The surface this nanobody covers is mostly loop, with exposed hydrophobic side chains set among acidic ones. It belongs to a DUF5067 domain-containing protein from Staphylococcus. All structures and rankings here come from prediction, and no experiment supports them.

Target sequence: MKKGIVLIMMSLLLVACGNSEDKGKEKAEKPTKENTTETLKLSDAEQYKPEGEFKGKHYETKKFKVDFQKMSRVEMTGFDNKKFQAIVIGYEVTNKSDEKISAIDAWIKGFNIYQEVDGKAKELEVTPLLDDSHKSEYDMLSDKKIKKGGKYKAMILFKLENTSDPIIIEGTNENHESLGKQKFKLEAFNDGKF

Starting nanobody: EVQLVESGGGLVQPGGSLRLSCAASGRTSSILVMAWFRQAPGQEREFVAGINGIQGTKLYADSVRGRFTNSRDNSKNTLYLQMNSLRAEDTAVYYCAAYILSDGDGSNNPKDNLYWGQGTLVTVSS

Structure prediction before any mutation:
């Protein structure tokens, strides 16, 4: 993606042919006689709902599920020998489809993650695990493919912009439609060592 | 599981330019980060430039910012370092490094996922 310009639309991208904002756009129809007729046709057709859901720490579409199971903070030393703060999310992916996916595929397809800094959402950068090795039920960010019906536990890390502002996670489906946002205070990242 | 081969080093005069290449092979689709490091005689290896393979974010050491440009050609699995306005202090062996995604059978030891090339010498001298 892109410049794959990704915008959130109430109507499908095909209807709104063009660049769209990530925020939902409200559609305004001109109130005319034909608008009344078109409104009735739309009302006779089922209202479109994005496929899938994202509530709390549970994400699910027809293709796969993701459950956030452990959320922690960690301090690491970067390649430039400077210390930085990161969050770590331990998550379980369940593949429900015949398409082979990995834990990293599931994250990229399903989520956007931000920190709310000065009233703006700033996308957080994925970082590798840079600390010394340790045993964990969550493997480092993995591209191992998960069979249909299979489950896999992975961890993903994000460099923080600061140590005070909240984290926003947005769920998305395969059509890049928003499934809603979950906001977490940084204090919620307190599940201990991975 | 990843092999890295640097090239493009050589002798250049101060103020000159040089372009380094790092060709990756093996599990190249799993590369999360590619980076350049350098080591001058009698000094520790130091970070020069890096690229995050997921989001394309670039990071530069302060000593090279504005003079060096890091880029990656995913179709060729090759990392480039364009070095301009070279100085004597840039004389070093330049190493390519790659951090790869876990294959699910490894430990959570970052060193097991970090790979290095053998280096290419850059000499900046009159």
């Amino acid at each position: 993606m892109k410049k794959g310009i990704v915008l959130i639309m109430m109507s499908l991208l095909l209807v709104a042919c063009g660049n769209s904002e990530d925020k939902g756009k409200e559609k305004a129809e001109k109130p005319t006689k034909e608008n009344t007729t078109e409104t009735l046709k739309l009302s006779d057709a089922e209202q479109y709902k994005p496929e899938g859901e994202f509530k709390g720490k549970h994400y699910e579409t027809k293709k796969f599920k993701v459950d956030f199971q452990k959320m922690s903070r960690v301090e690491m030393t970067g390649f430039d020998n400077k210390k930085f703060q990161a969050i770590v999310i331990g998550y379980e992916v369940t593949n429900k489809s015949d398409e082979k996916i990995s834990a990293i595929d599931a994250w990229i397809k399903g989520f956007n993650i931000y920190q709310e800094v000065d009233g703006k959402a700033k996308e957080l950068e994925v970082t590798p695990l840079l600390d010394d090795s340790h045993k964990s039920e969550y493997d480092m960010l993995s591209d191992k493919k998960i069979k249909k019906g299979g489950k896999y536990k992975a961890m993903i890390l994000f460099k923080l912009e600061n140590t005070s502002d909240p984290i926003i996670i947005e769920g998305t489906n395969e059509n890049h439609e928003s499934l809603g946002k979950q906001k977490f205070k940084l204090e919620a990242f307190n599940d201990g060592k991975f | 599981e990843v092999q890295l081969v640097e090239s493009g080093g050589g002798l250049v005069q101060p103020g000159g330019s040089l372009r380094l290449s790092c060709a990756a092979s093996g599990r190249t689709s799993s590369i999360l980060v590619m980076a350049w490091f350098r080591q001058a005689p009698g000094q520790e290896r130091e970070f020069v430039a890096g690229i995050n393979g997921i989001q394309g974010t670039k990071l530069y050491a302060d000593s090279v910012r504005g003079r060096f440009t890091n880029s990656r050609d995913n179709s060729k699995n090759t990392l480039y370092l364009q070095m301009n306005s070279l100085r004597a202090e840039d004389t070093a062996v330049y190493y390519c490094a790659a951090y790869i995604l876990s294959d699910g059978d490894g430990s959570n030891n970052p060193k097991d996922n970090l790979y290095w090339g053998q280096g290419t010498l850059v000499t900046v001298s009159s």

Numbering is sequential along each chain, with no antibody scheme. Each mutant is made from, and compared with, the reference: the best design so far.

What does S30->D/S102->K do to the starting design? It ranks far lower, with no reliable binding pose. In CDR1, S30 hydrogen-bonds to target D143, while S102 in CDR3 pairs backbone to backbone with target L141 and D143. Aspartate may repel D143 and lysine may crowd the pairing, but either could be responsible.

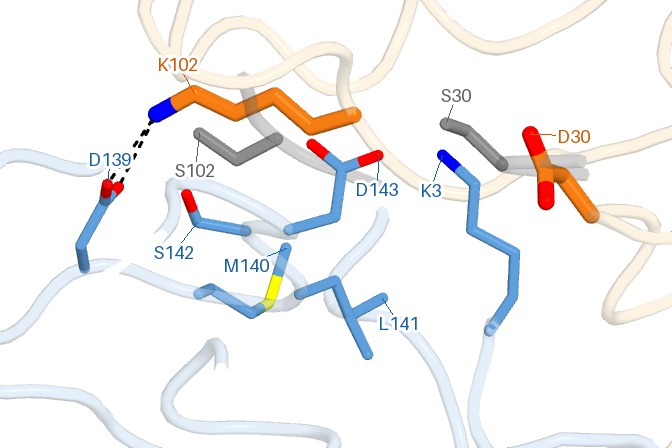
S30->D/S102->K near target D139 to D143, with old side chains gray, new ones orange and target residues blue. These views use one predicted model apiece and draw its polar contacts as dashes; a bond that most other predictions lack is treated as absent in the text.

How does L32->F/T57->S compare? It ranks about level, so the reference stays. In CDR1, L32 touches target P128, and phenylalanine also reaches V126, T127 and L141. In CDR2, S57 hydrogen-bonds to target E125, which threonine only rests against. The pose shifts and CDR3 trades some contacts, perhaps offsetting these gains.

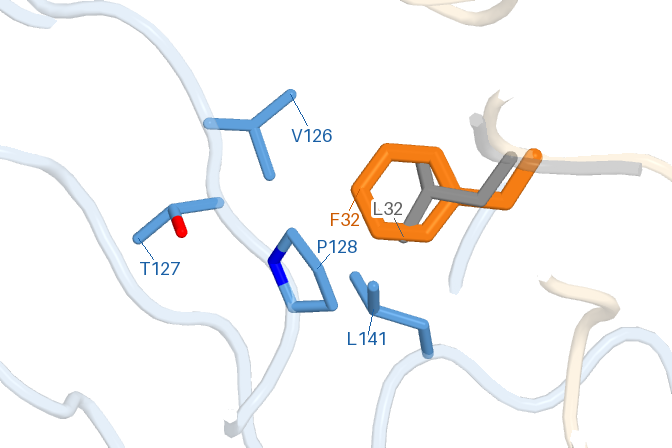
L32->F beside target V126, T127, P128 and L141.

What comes of I100->L/G106->N, both in CDR3? This mutant ranks higher and becomes the reference. The pose shifts, but neither position touches the target steadily before or after, so direct contacts do not explain the gain.

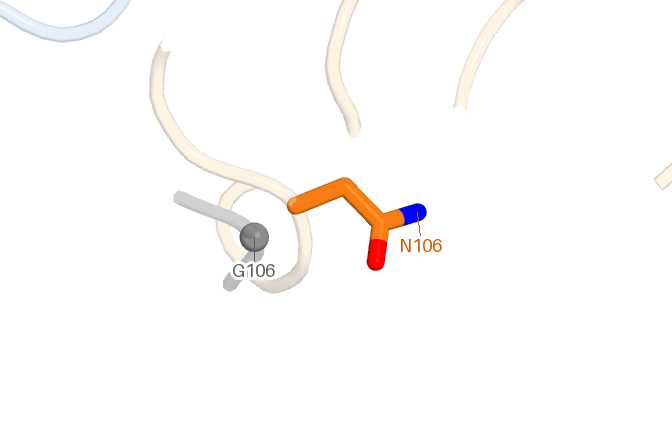
G106->N, with no target residue near enough to draw.

And L101->G/S102->D? The pair is computed to be strongly unfavorable, and the binder's placement becomes uncertain. L101 lies against target L141 and D143, and S102 now also hydrogen-bonds to target D139. Glycine removes a hydrophobic side chain while aspartate brings negative charge to an acidic stretch, and both plausibly hurt.

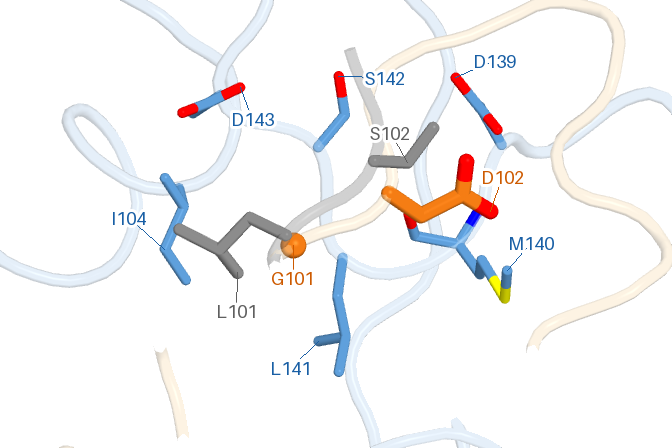
L101->G/S102->D laid onto the reference pose, near target I104 and D139 to D143.

What about L101->V alone? The ranking is essentially unchanged, and leucine stays. Valine keeps the contacts with target L141 and D143, while binder S102 exchanges its backbone bonds to target L141 and S142 for one to M140. A smaller hydrophobic side chain apparently suffices.

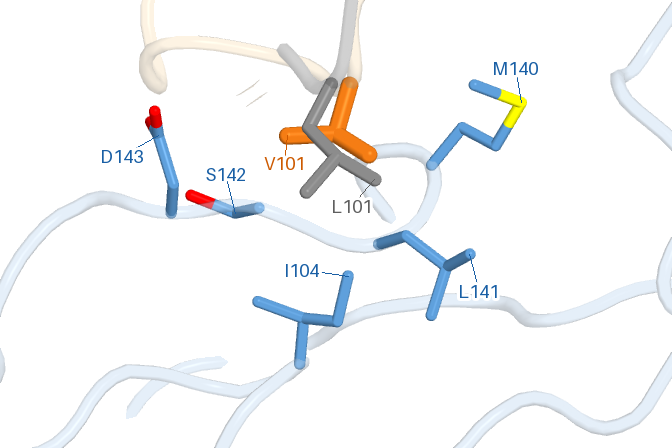
L101->V near target I104 and M140 to D143.

What happens with A35->L, at the end of CDR1? It is computed to be favorable and is carried forward. Alanine makes no steady contact, whereas leucine reaches target F79, joining the binder's framework residues F37 and F47. Covering this aromatic ring more fully probably explains the gain. Binder N108 also picks up target L129.

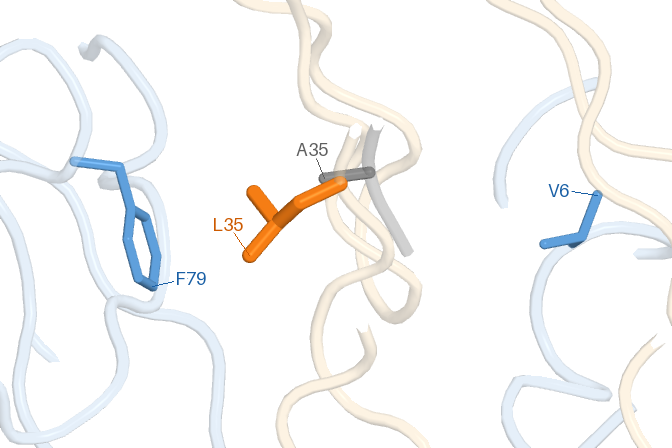
A35->L with target V6 and F79.

Where does S29->M/G104->L rank? Far below the reference. Position 29 in CDR1 has no steady contact in either form, and position 104 in CDR3 only grazes target D139, K144 and Y152. Yet the pose shifts, and binder S102 and N108 lose contacts. The loop may need glycine's flexibility at 104, though the methionine could also matter.

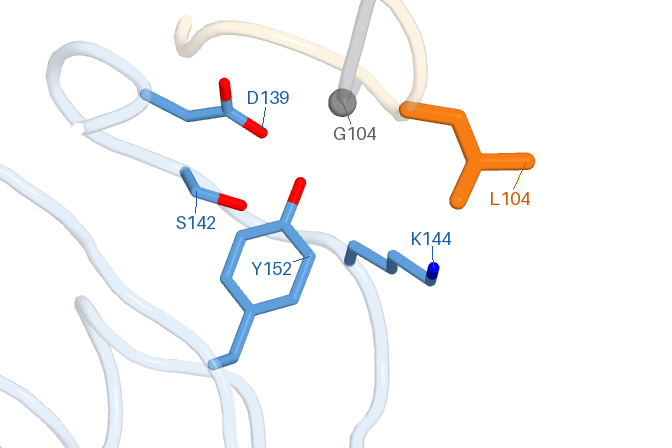
G104->L near target D139, S142, K144 and Y152.

What follows from the reversion N106->G? It makes no clear difference to the ranking, and asparagine stays. In the current reference, N106 hydrogen-bonds to the backbone of target S136 and rests against D139, which glycine merely brushes. These contacts seem dispensable, hinting that I100->L supplied the earlier gain.

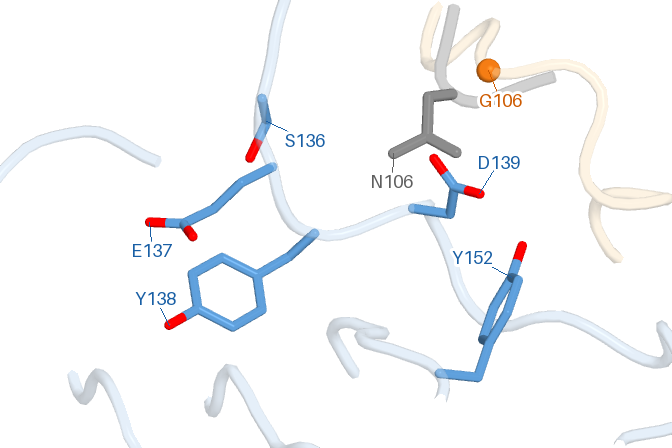
N106->G near target S136 to D139 and Y152.

How does T57->S/N108->G fare? It ranks higher and takes over as the reference. S57 again hydrogen-bonds to target E125. In CDR3, N108 gives up contacts with target L129, D139 and M140 and hydrogen bonds to the Y138 and M140 backbone, while glycine's own backbone bonds to target S133. Binder L101 gains target S142, and binder P110 gains L129. Glycine may let the loop settle better, but neither mutation is tested alone.

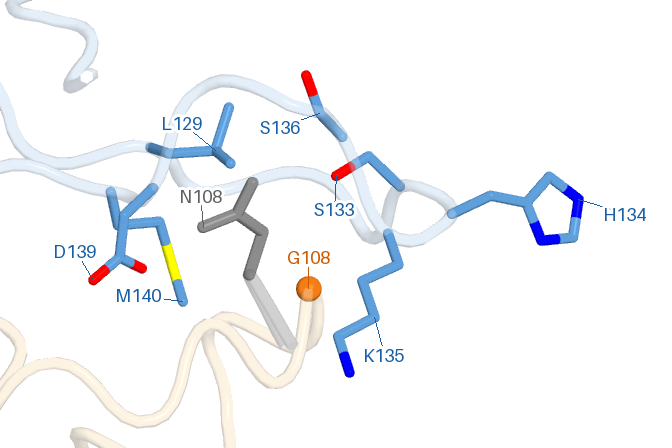
N108->G amid target L129, S133 to S136, D139 and M140.

What is the effect of G53->S/Y99->N? The mutant ranks lower. Position 53 in CDR2 makes no steady contact either way. In CDR3, Y99 lies against target P128 and hydrogen-bonds to the backbone of L129. Asparagine keeps only the P128 contact, probably because it lacks tyrosine's reach.

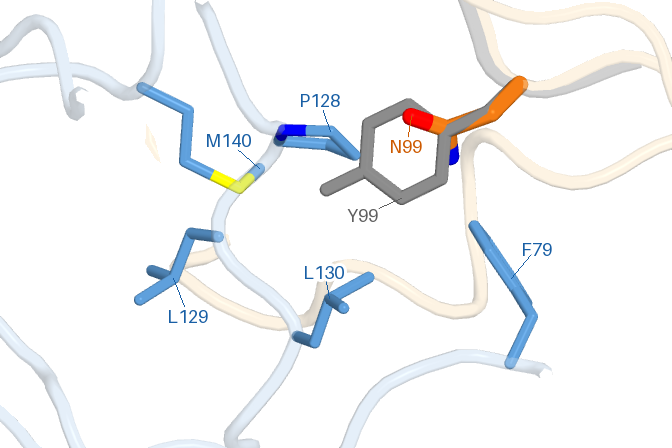
Y99->N near target F79, P128 to L130 and M140.

And G53->I/Y99->H, at the same positions? This pair is computed to be highly unfavorable. Histidine likewise touches target P128 but misses the L129 bond. I53 makes no steady contact, and its neighbor I54 loses target V126, so bulk at 53 may distort CDR2. Both pairs remove glycine and tyrosine together, leaving their separate roles unresolved.

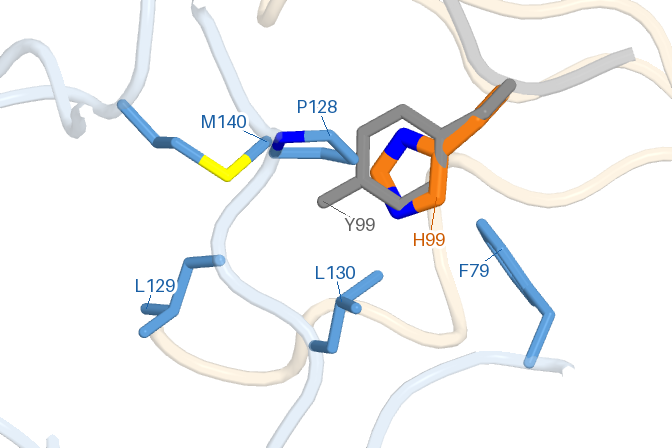
Y99->H near target F79, P128 to L130 and M140.

How does N52->Y/P110->D turn out? It ranks below the reference. In CDR2, tyrosine replaces a hydrogen bond to the backbone of target V126 with packing against E125 and T127. In CDR3, proline's contacts with target L129 and D131 give way to an aspartate near D132, a likely repulsion. The pose shifts, binder Q55 loses its bonds to the target's L124 and V126 backbone, and binder F37 leaves target F79.

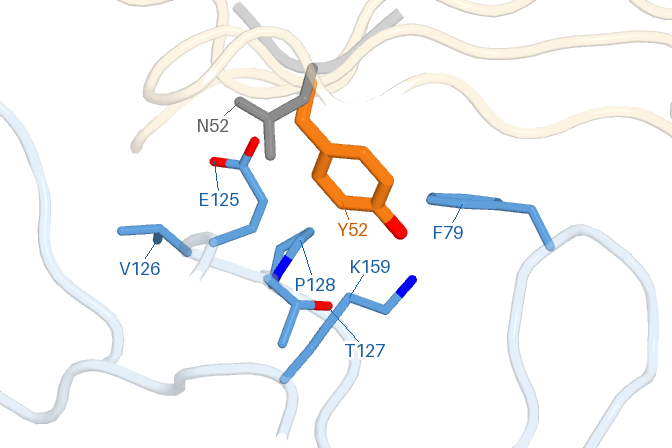
N52->Y near target F79, E125 to P128 and K159.

What does S102->N/N106->S do in CDR3? It is computed to be unfavorable. N102 preserves the backbone pairing and the bond to target D139, but loses target S142. S106 drops asparagine's contacts with target K135, S136 and D139. Since glycine is tolerated at 106 in an earlier reference, position 102 is the likelier cause.

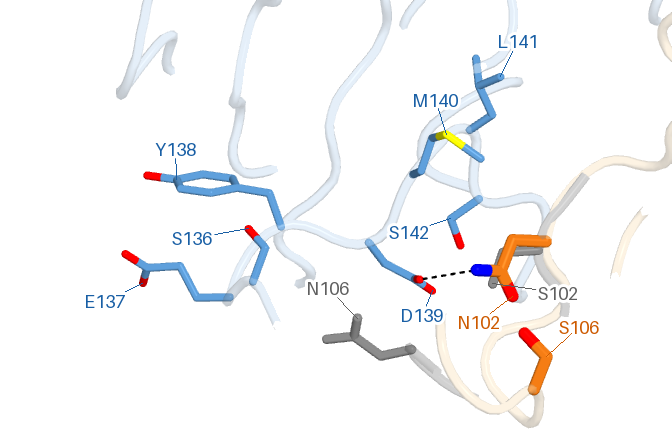
S102->N/N106->S along target S136 to S142.

What about G108->N/K111->Y, also in CDR3? The ranking falls. N108 regains its backbone bonds to target Y138 and M140, but its S133 bond goes, as do the contacts of binder L101 and P110 with target S142 and L129. Position 111 makes no steady contact as either residue. This fits a preference for glycine at 108, although the tyrosine may contribute.

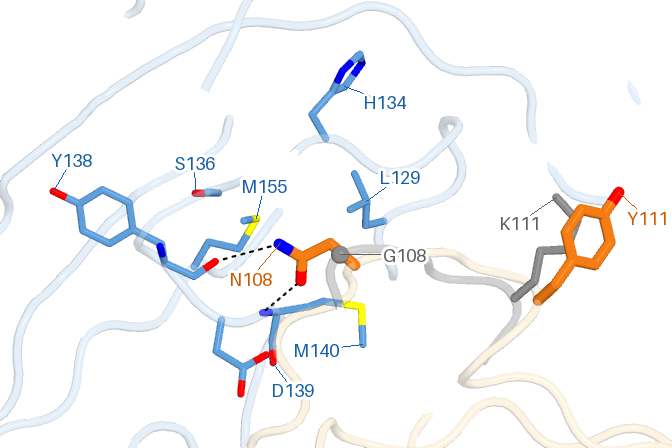
G108->N/K111->Y with target L129, H134, S136, Y138 to M140 and M155.

How does L32->Y/D103->W compare? It ranks much lower. Y32 keeps target P128, adds V126 and L141, and hydrogen-bonds to the V126 backbone. Position 103 in CDR3 only skims target S142 to K144 before and after. Binder V33, I54 and L101 lose target P128, V126 and S142, respectively. Phenylalanine's earlier neutral showing at 32 casts suspicion on the tryptophan, but tyrosine's hydroxyl could also disturb the fit.

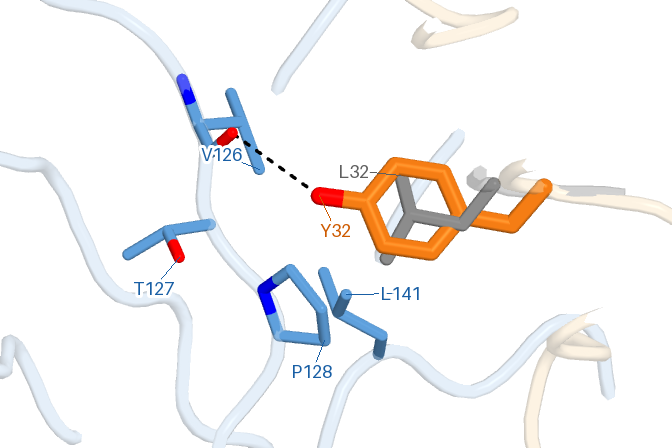
L32->Y beside target V126, T127, P128 and L141.

The best design overall carries A35->L/T57->S/I100->L/G106->N/N108->G. It ranks far higher than the start, and its interface is predicted with confidence.

Its sequence: EVQLVESGGGLVQPGGSLRLSCAASGRTSSILVMLWFRQAPGQEREFVAGINGIQGSKLYADSVRGRFTNSRDNSKNTLYLQMNSLRAEDTAVYYCAAYLLSDGDNSGNPKDNLYWGQGTLVTVSS

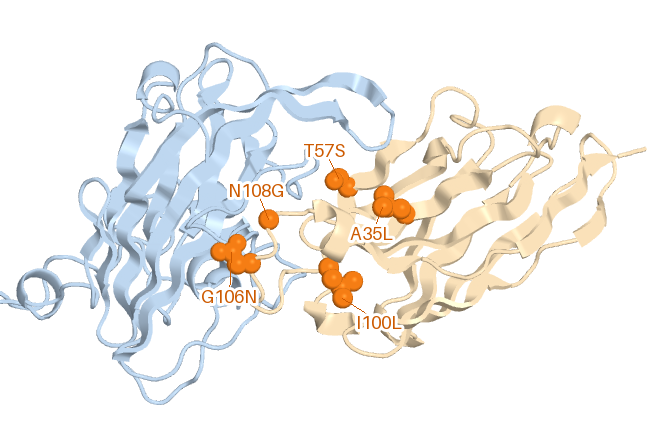
The final complex, target pale blue and binder pale orange, with side chains that differ from the start as orange spheres.

For this target, the predictions favor hydrophobic cover of F79 by binder L35, F37 and F47, with leucine at 35 the clearest single gain. Target P128 takes nonpolar contact from binder L32, V33 and Y99, whose tyrosine also reaches the L129 backbone. Around target L124 to V126, the favored design offers hydrogen-bonding side chains at binder 52, 55 and 57. Along target D139 to D143, it places leucine or valine at 101 and a small serine at 102, whose backbone pairs with the target's. Binder R27 and S30 meet target D143 with a salt bridge and a hydrogen bond.

The predictions also lean toward glycine at binder 53, 104 and 108 and proline at 110. They disfavor new acidic residues at 30, 102 or 110, near the target's aspartates, and added bulk at 53 or 102 to 104, though these warnings all rest on paired mutations.